# Reading a Helical Groove: Binder Chemistry on a Hemerythrin-like Domain

How does a small helical protein hold on to a surface that is greasy in one place and charged in the next? The target is the hemerythrin-like domain-containing protein from Thalassotalea marina. Its site is built from helices, with aromatic rings and aliphatic side chains lying close to lysines, a histidine and several amides. A binder has to bury apolar surface against the first group without leaving the second unsatisfied. The binder here is a 63-residue minibinder. All structures and binding outcomes in this document are computed predictions; none has been measured.

Target sequence: MLFKLVNMNKILYWISYMSLINNYFSVDHQKLDCLFEAFISHRTKGDDNGYNYFQLFHKGLIQHIEWEEKILFPFIENLVPMSQGPTSVMCEEHGQIKVLLEIIDHKLASQFNGEILEITQLTTILAAHNLKEENVLYPMIDNNINQAQRAEIFSEMELLQQTKRA

Starting binder: MSKKKKQAVFLAIGEVMKLASTGAIKDKEAIKESKKLLKVWLGKDYSEEKVEKLLKEVEEKLK

In the starting model, helix 1 of the binder supplies most of the contacts. Its A8 and L11 lie near the target's K31, its A12 meets the target's C34, and its L19 sits against the target's N52 and L56. From helix 2, the binder's E29 and E33 both hydrogen-bond to the target's H42. Helix 3 adds L62, which rests against the target's L5 and M8. This design is the first incumbent, and each step is compared with the incumbent of its moment.

## Q7→Y with A12→G

Q: Would the variant carrying Q7→Y and A12→G, both on helix 1, be preferred over the incumbent for engaging the target?

A: No; the incumbent is predicted to bind far better, and it stays. Before the change, the binder's Q7 lies against the target's V27 and its A12 against the target's C34. The model settles on no reliable placement for the variant, so the new contacts can't be read. Glycine has no side chain to replace alanine's contact, which may contribute, but the two mutations aren't separated.

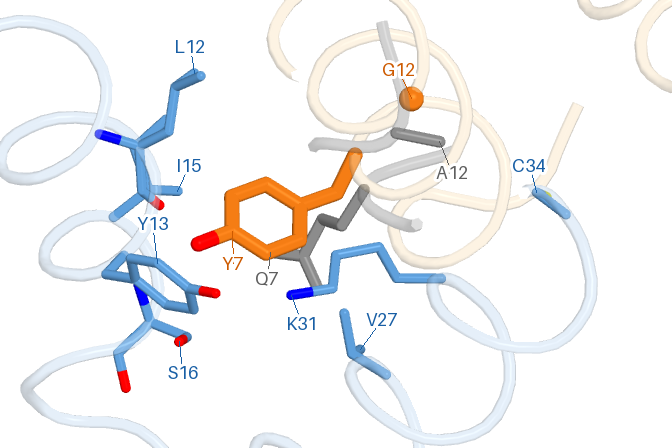
Q7→Y and A12→G, laid onto the earlier design's pose, with the old side chains in gray, the new ones in orange and the target's L12, Y13, I15, S16, V27, K31 and C34 in blue. Each close-up shows one of several predicted models, with close polar atoms joined by dashes; the description keeps to bonds found in a majority of the models.

## K3→E with L11→Q

Q: Predict the outcome of K3→E plus L11→Q, two helix 1 mutations, on complex formation with the target.

A: Complex formation is predicted to be favoured, and this variant becomes the incumbent. The binder's residue 3 has no steady target contact before or after. Residue 11 stays against the target's K31, now through a polar amide instead of an aliphatic chain, which plausibly suits a charged neighbour better. The binder's A12 loses its contact with C34 along the way. The pair shares the credit.

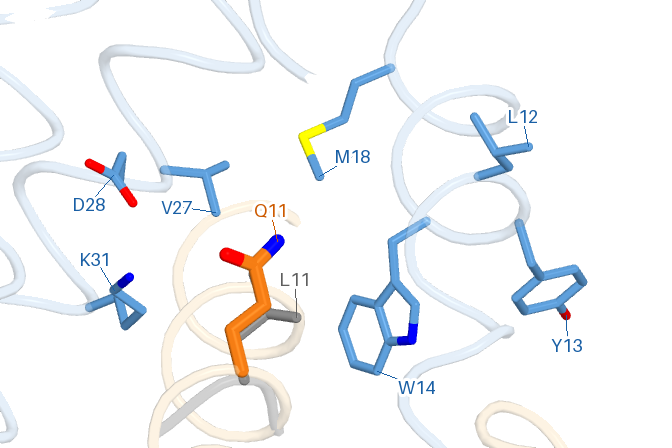
L11→Q beside the target's L12, Y13, W14, M18, V27, D28 and K31.

## L19→Y

Q: Can I order L19→Y, near the end of helix 1, without worrying about losing binding?

A: No, predicted binding likely drops, and by a large margin; the incumbent stays. The binder's L19 packs against the target's N52 and L56, and with tyrosine there the model no longer gives a trustworthy pose. This mutation stands alone, so the loss belongs to it. A likely reason is that a larger ring with a polar hydroxyl is a poor substitute for a compact aliphatic side chain.

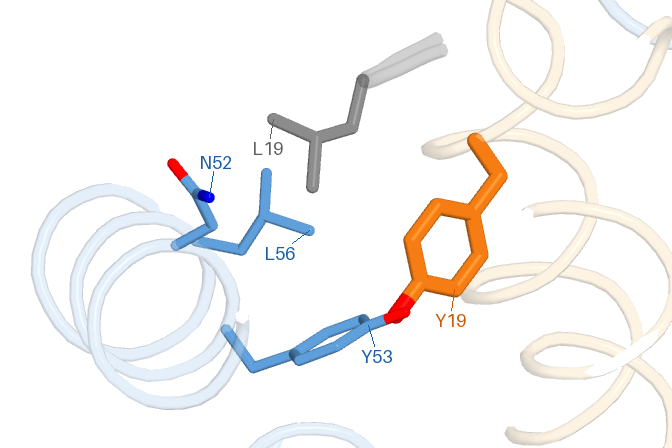
L19→Y, laid onto the earlier design's pose, with the target's N52, Y53 and L56.

## Q7→N, M17→R, E33→K and L37→I

Q: Say whether Q7→N and M17→R on helix 1, combined with E33→K and L37→I on helix 2, raise binding.

A: They don't; they lower predicted binding by a large margin, and the incumbent stays. In the incumbent, the binder's Q7 touches the target's V27, M17 sits among the target's L2, L5 and V6, E33 hydrogen-bonds to H42 and packs against Y53, and L37 meets C34. None of the replacements can be placed with confidence. Putting positive charge at two contact positions, one of them in an aliphatic patch, is a plausible cause, though no single mutation can be blamed.

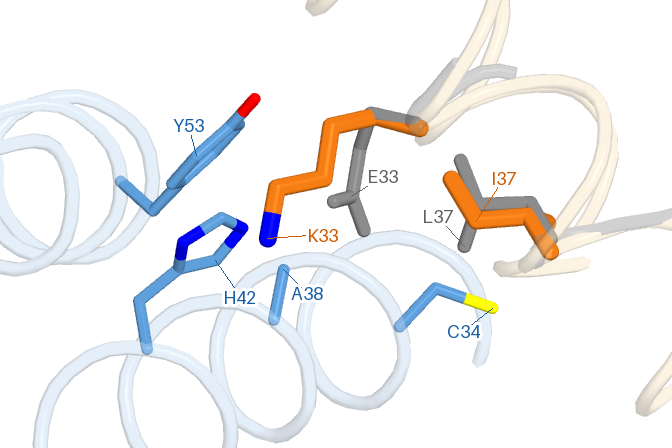
E33→K and L37→I, laid onto the earlier design's pose, with the target's C34, A38, H42 and Y53.

## V16→L with L19→K

Q: For binding to the target, is the variant with V16→L and L19→K, both on helix 1, an upgrade or a downgrade?

A: A downgrade, by prediction, and the incumbent stays. The binder's V16 starts against the target's Y53 and its L19 against N52 and L56. In the variant the binder adopts a different pose, and neither position keeps a steady target contact. Lysine's charge is ill suited to the apolar contact with L56, which may help explain the result, although V16→L changes at the same time.

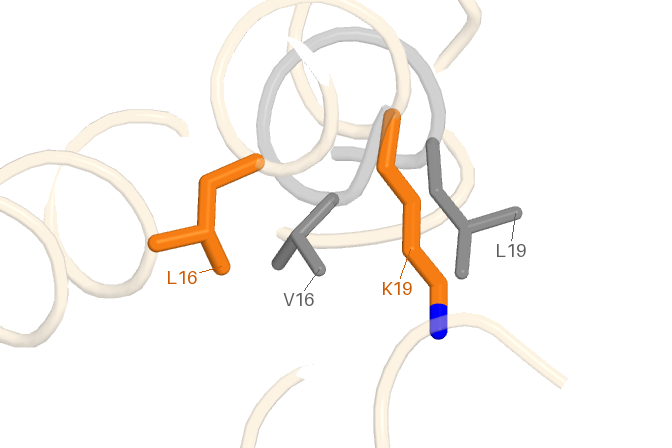
V16→L and L19→K, with the old binder laid onto the new pose and no target residue close enough to be drawn.

## A8→G with E59→D

Q: Would one anticipate the variant with A8→G on helix 1 and E59→D on helix 3 to bind the target less well than the incumbent?

A: Yes, far weaker binding is anticipated from the prediction, and the incumbent stays. The binder's A8 packs against the target's Q30 and K31; glycine makes only marginal contact there. The binder's D59 loses the touch that E59 had with the target's M1 and K4. The pose shifts, and new contacts from the binder's E3, K4 and Q7 don't make up for it. Both replacements are smaller than the originals, so lost contact surface is a reasonable inference.

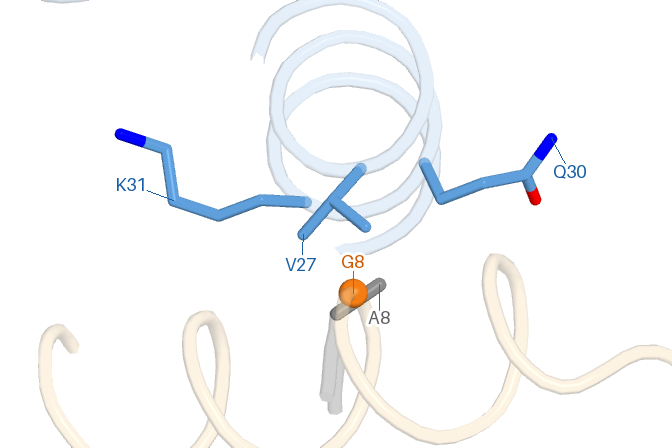
A8→G beside the target's V27, Q30 and K31.

## A12→L with E29→N

Q: Would the variant with A12→L on helix 1 and E29→N on helix 2 be preferred over the incumbent?

A: No; the incumbent is predicted to bind far better, and it stays. Its A12 now rests against the target's L35, while its E29 only grazes N49. The variant has no dependable pose. Leucine is much bulkier than alanine and may not fit so close to the target, but the simultaneous loss of charge at position 29 keeps the cause open.

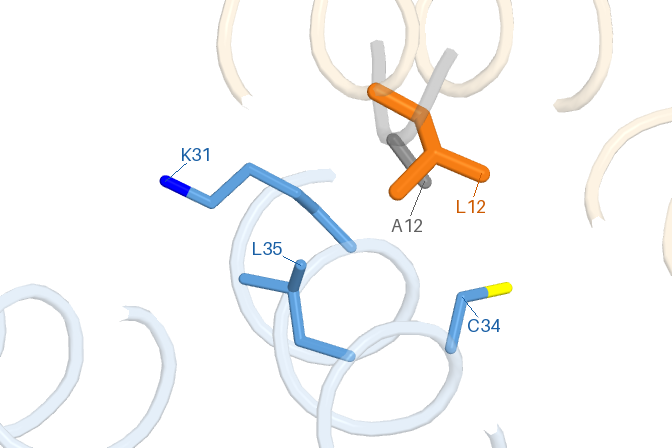
A12→L beside the target's K31, C34 and L35.

## A8→I with I25→F

Q: Predict the outcome of A8→I on helix 1 together with I25→F in the following loop on complex formation.

A: Complex formation is predicted to be strongly disfavoured, and the incumbent stays. The binder's A8 lies against the target's Q30 and K31, and its I25 against N52. The model can't place either replacement reliably. Both new side chains are larger than the ones they replace, so crowding is a fair guess, with no way to say which matters more.

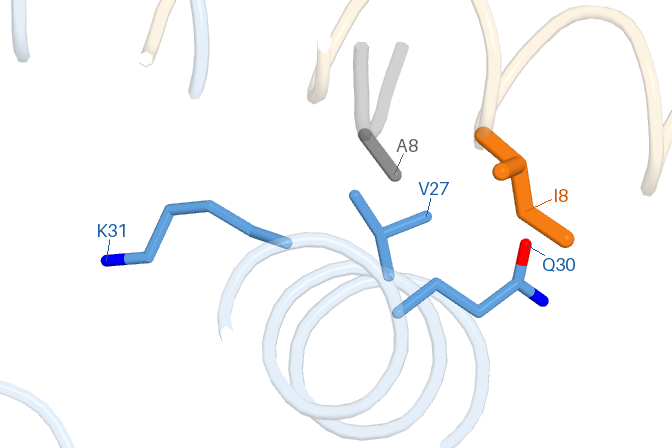
A8→I, laid onto the earlier design's pose, with the target's V27, Q30 and K31.

## K18→R, L19→H, D27→V and K63→R

Q: Can I order K18→R and L19→H on helix 1, D27→V on helix 2 and K63→R near the C-terminus without worrying about losing binding?

A: No, predicted binding likely drops, and steeply; the incumbent stays. The binder's K18 packs on the target's M8 but sits near R165, a like charge. Its L19 covers N52 and L56, its D27 touches L2, and the backbone of its K63 hydrogen-bonds to K10. No confident placement survives the four changes. Histidine is more polar than the leucine it replaces beside L56, a plausible contributor among several.

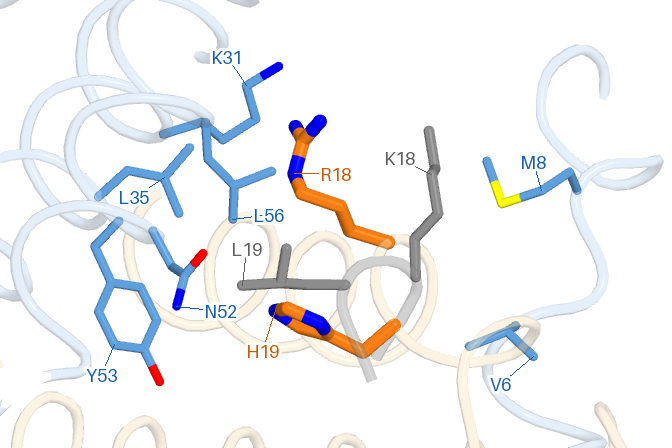
K18→R and L19→H, laid onto the earlier design's pose, with the target's V6, M8, K31, L35, N52, Y53 and L56.

## E15→A with K63→L

Q: Say whether E15→A on helix 1, paired with K63→L near the C-terminus, raises binding.

A: It doesn't; the pair lowers predicted binding by a large margin, and the incumbent stays. The binder's E15 packs against the target's L35, and K63 sits near the target's K4 while its backbone hydrogen-bonds to K10. The variant's pose can't be trusted. Losing a negative charge on a face that meets a lysine-bearing helix may hurt, but position 63 changes too.

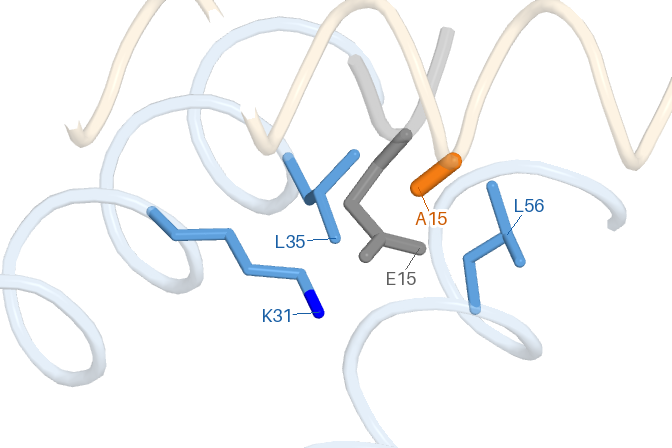
E15→A beside the target's K31, L35 and L56.

## S2→K, A12→V, E33→R and E59→N

Q: For binding to the target, is the variant with S2→K and A12→V on helix 1, E33→R on helix 2 and E59→N on helix 3 an upgrade or a downgrade?

A: A downgrade, and a large one by prediction; the incumbent stays. The binder's S2 has no steady target contact. Its A12 lies on the target's L35, its E33 hydrogen-bonds to H42 and packs on Y53, and its E59 touches M1 and K4. The model finds no convincing pose for the variant. Reversing the charge at 33 removes an acidic partner for H42, one likely factor among four mutations.

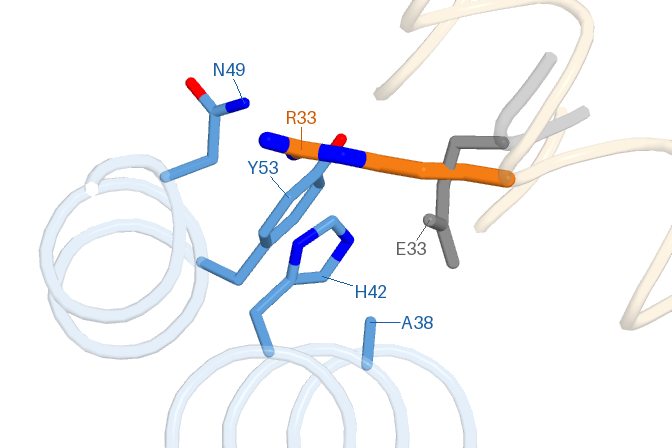
E33→R, laid onto the earlier design's pose, with the target's A38, H42, N49 and Y53.

## E33→Y, L37→W, V58→Q and K61→W

Q: Would one anticipate the variant with E33→Y and L37→W on helix 2, and V58→Q and K61→W on helix 3, to bind the target less well than the incumbent?

A: Yes, far weaker binding is anticipated from the prediction, and the incumbent stays. Yet the binder's Y33 keeps the hydrogen bond to the target's H42 and the packing on Y53, and adds A38. Its W37 still meets C34. Elsewhere Q58 gives up V58's contact with L5, W61 grazes M1 instead of K10 and W14, and A8 loses K31 as the pose shifts. These mixed contacts don't explain so large a drop.

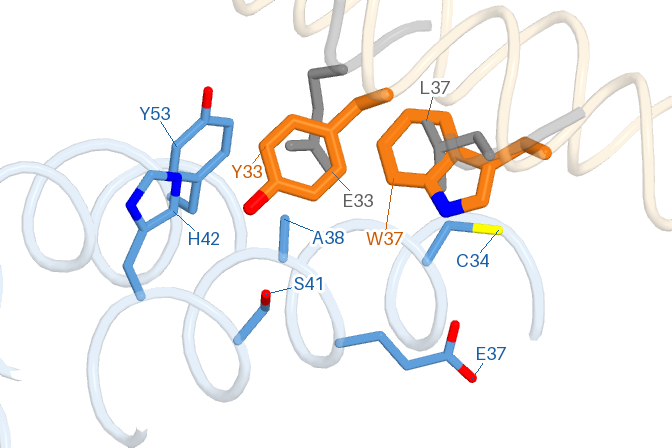
E33→Y and L37→W beside the target's C34, E37, A38, S41, H42 and Y53.

## E15→I with K61→I

Q: Would the variant with E15→I on helix 1 and K61→I on helix 3 be preferred over the incumbent?

A: No; the incumbent is predicted to bind far better, and it stays. Its E15 packs on the target's L35, and its K61 only brushes K10 and W14. The variant has no pose worth reading. Isoleucine is apolar like L35, but it lacks glutamate's charge, which may be what this position misses. The pair alone can't settle that.

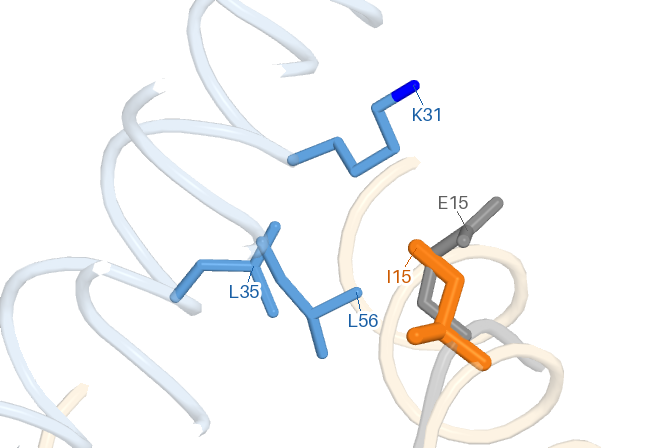
E15→I beside the target's K31, L35 and L56.

## K61→I

Q: Predict the outcome of K61→I, on helix 3 and by itself, on complex formation with the target.

A: Complex formation is predicted to be favoured, and this variant becomes the incumbent. The binder's K61 barely reaches the target's K10 and W14, whereas I61 packs firmly against Y13 and W14. An apolar side chain plausibly suits two aromatic rings better than a charged one does. The binder's Q7 loses its contact with V27, but the prediction still improves. With K61→I favourable alone, suspicion in the previous step falls on E15→I.

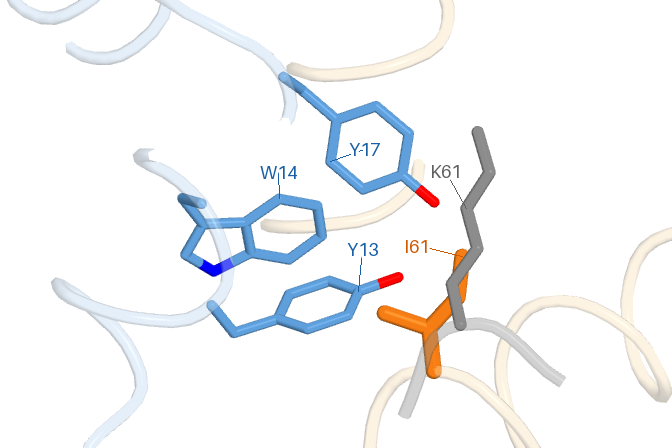
K61→I beside the target's Y13, W14 and Y17.

## K5→L, D27→N, I31→A and L55→M

Q: Can I order K5→L on helix 1, D27→N and I31→A on helix 2, and L55→M on helix 3 without worrying about losing binding?

A: No, predicted binding likely drops, by a large margin; the incumbent stays. Only the binder's K5 is near the target, and it just grazes Q30. The other three positions have no steady target contact, and the variant has no reliable pose. The contacts don't explain the result.

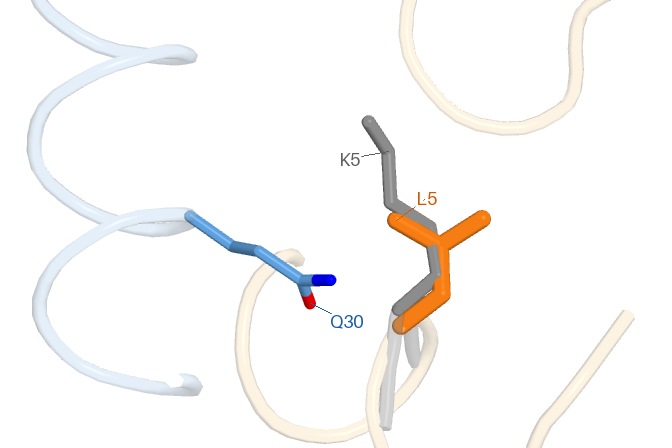
K5→L beside the target's Q30.

## A24→V

Q: Say whether A24→V, in the loop after helix 1, raises binding.

A: It doesn't; predicted binding is flat, and the incumbent stays. The binder's A24 barely meets the target's N52, while V24 packs against it properly. The added contact is apolar against a polar amide, which may be why it brings no predicted gain.

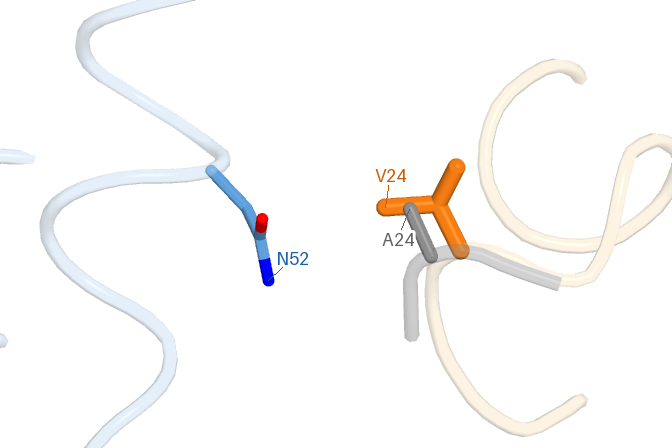
A24→V beside the target's N52.

## Q7→M, T22→E, V40→T and K63→L

Q: For binding to the target, is the variant with Q7→M and T22→E on helix 1, V40→T on helix 2 and K63→L near the C-terminus an upgrade or a downgrade?

A: An upgrade, by prediction, and it becomes the incumbent. The binder's Q7 touches the target's Y17 and M18; M7 keeps both and adds Y13, W14 and V27. The other three positions have no steady target contact before or after. Methionine's long, apolar side chain plausibly suits this aromatic pocket, though the test doesn't isolate it. The binder's E3 gains Y13 and K4 gains S26 and Q30, while K4 gives up N23 and I61 gives up Y13.

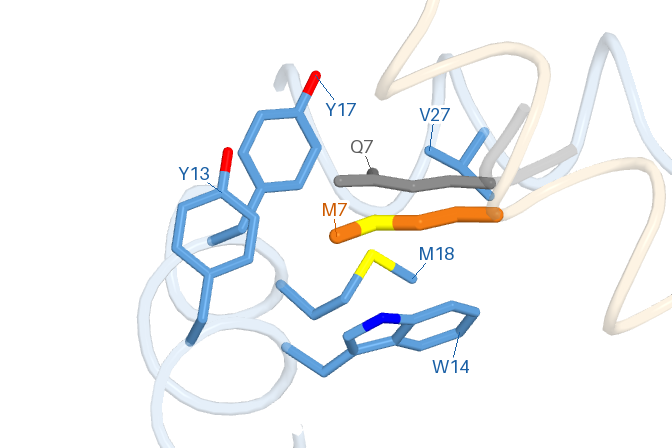
Q7→M beside the target's Y13, W14, Y17, M18 and V27.

## A12→H with E29→K

Q: Would one anticipate the variant with A12→H on helix 1 and E29→K on helix 2 to bind the target less well than the incumbent?

A: Yes, far weaker binding is anticipated from the prediction, and the incumbent stays. Its A12 lightly touches the target's K31, C34 and L35, while its E29 packs on N49 and hydrogen-bonds to Y53. The model can't place the variant with confidence. Histidine is larger than alanine and lysine reverses glutamate's charge; either could hurt, and the pair doesn't say which.

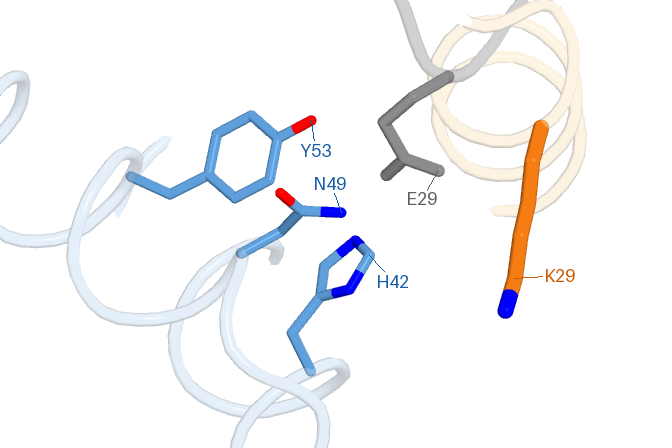
E29→K, laid onto the earlier design's pose, with the target's H42, N49 and Y53.

## The best design and what the target wants

The overall best is the variant carrying K3→E, Q7→M, L11→Q, T22→E, V40→T, K61→I and K63→L. It is predicted to bind far better than the starting design, with a confidently modelled interface.

Final binder: MSEKKKMAVFQAIGEVMKLASEGAIKDKEAIKESKKLLKTWLGKDYSEEKVEKLLKEVEEILL

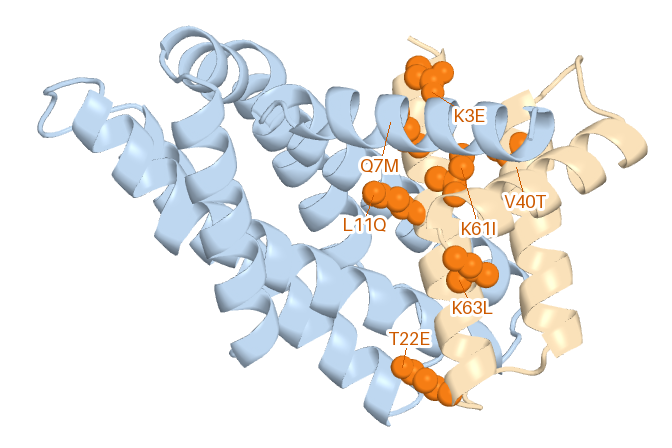
The whole final complex, with the target in pale blue, the binder in pale orange and the side chains that differ from the start as orange spheres.

What does this target want from a binder? The predictions favor apolar side chains facing its aromatic cluster. Isoleucine at binder position 61 has the clearest support, since it helps alone and packs on the target's W14. Methionine at 7 makes the broadest contact there, but it arrives with three other mutations.

Further along helix 1, the predictions favor keeping leucine at 19, against the target's N52, Y53 and L56. Tyrosine fails there alone, and lysine and histidine fail in company. Small alanines at 8 and 12 also look worth keeping: glycine and larger replacements all lose, though always alongside other changes.

Acidic side chains appear to suit the polar stretches. In the final model, the binder's E15 forms a salt bridge with the target's K31, E29 hydrogen-bonds to Y53, and E33 hydrogen-bonds to H42. Every replacement tried at these three positions accompanies a large predicted loss, but each comes in a combination. The case is strongest at 15, because K61→I, the partner of E15→I, is favourable by itself. Glutamine at 11 is compatible with K31, though its benefit is shared with K3→E.

What is best avoided, then? The predictions advise against polar or charged replacements at 19, and against giving up the acids at 15, 29 and 33 without testing each alone. They also caution against counting contacts as gains: A24→V adds one and changes nothing, and E33→Y keeps its hydrogen bond within a variant that falls far behind.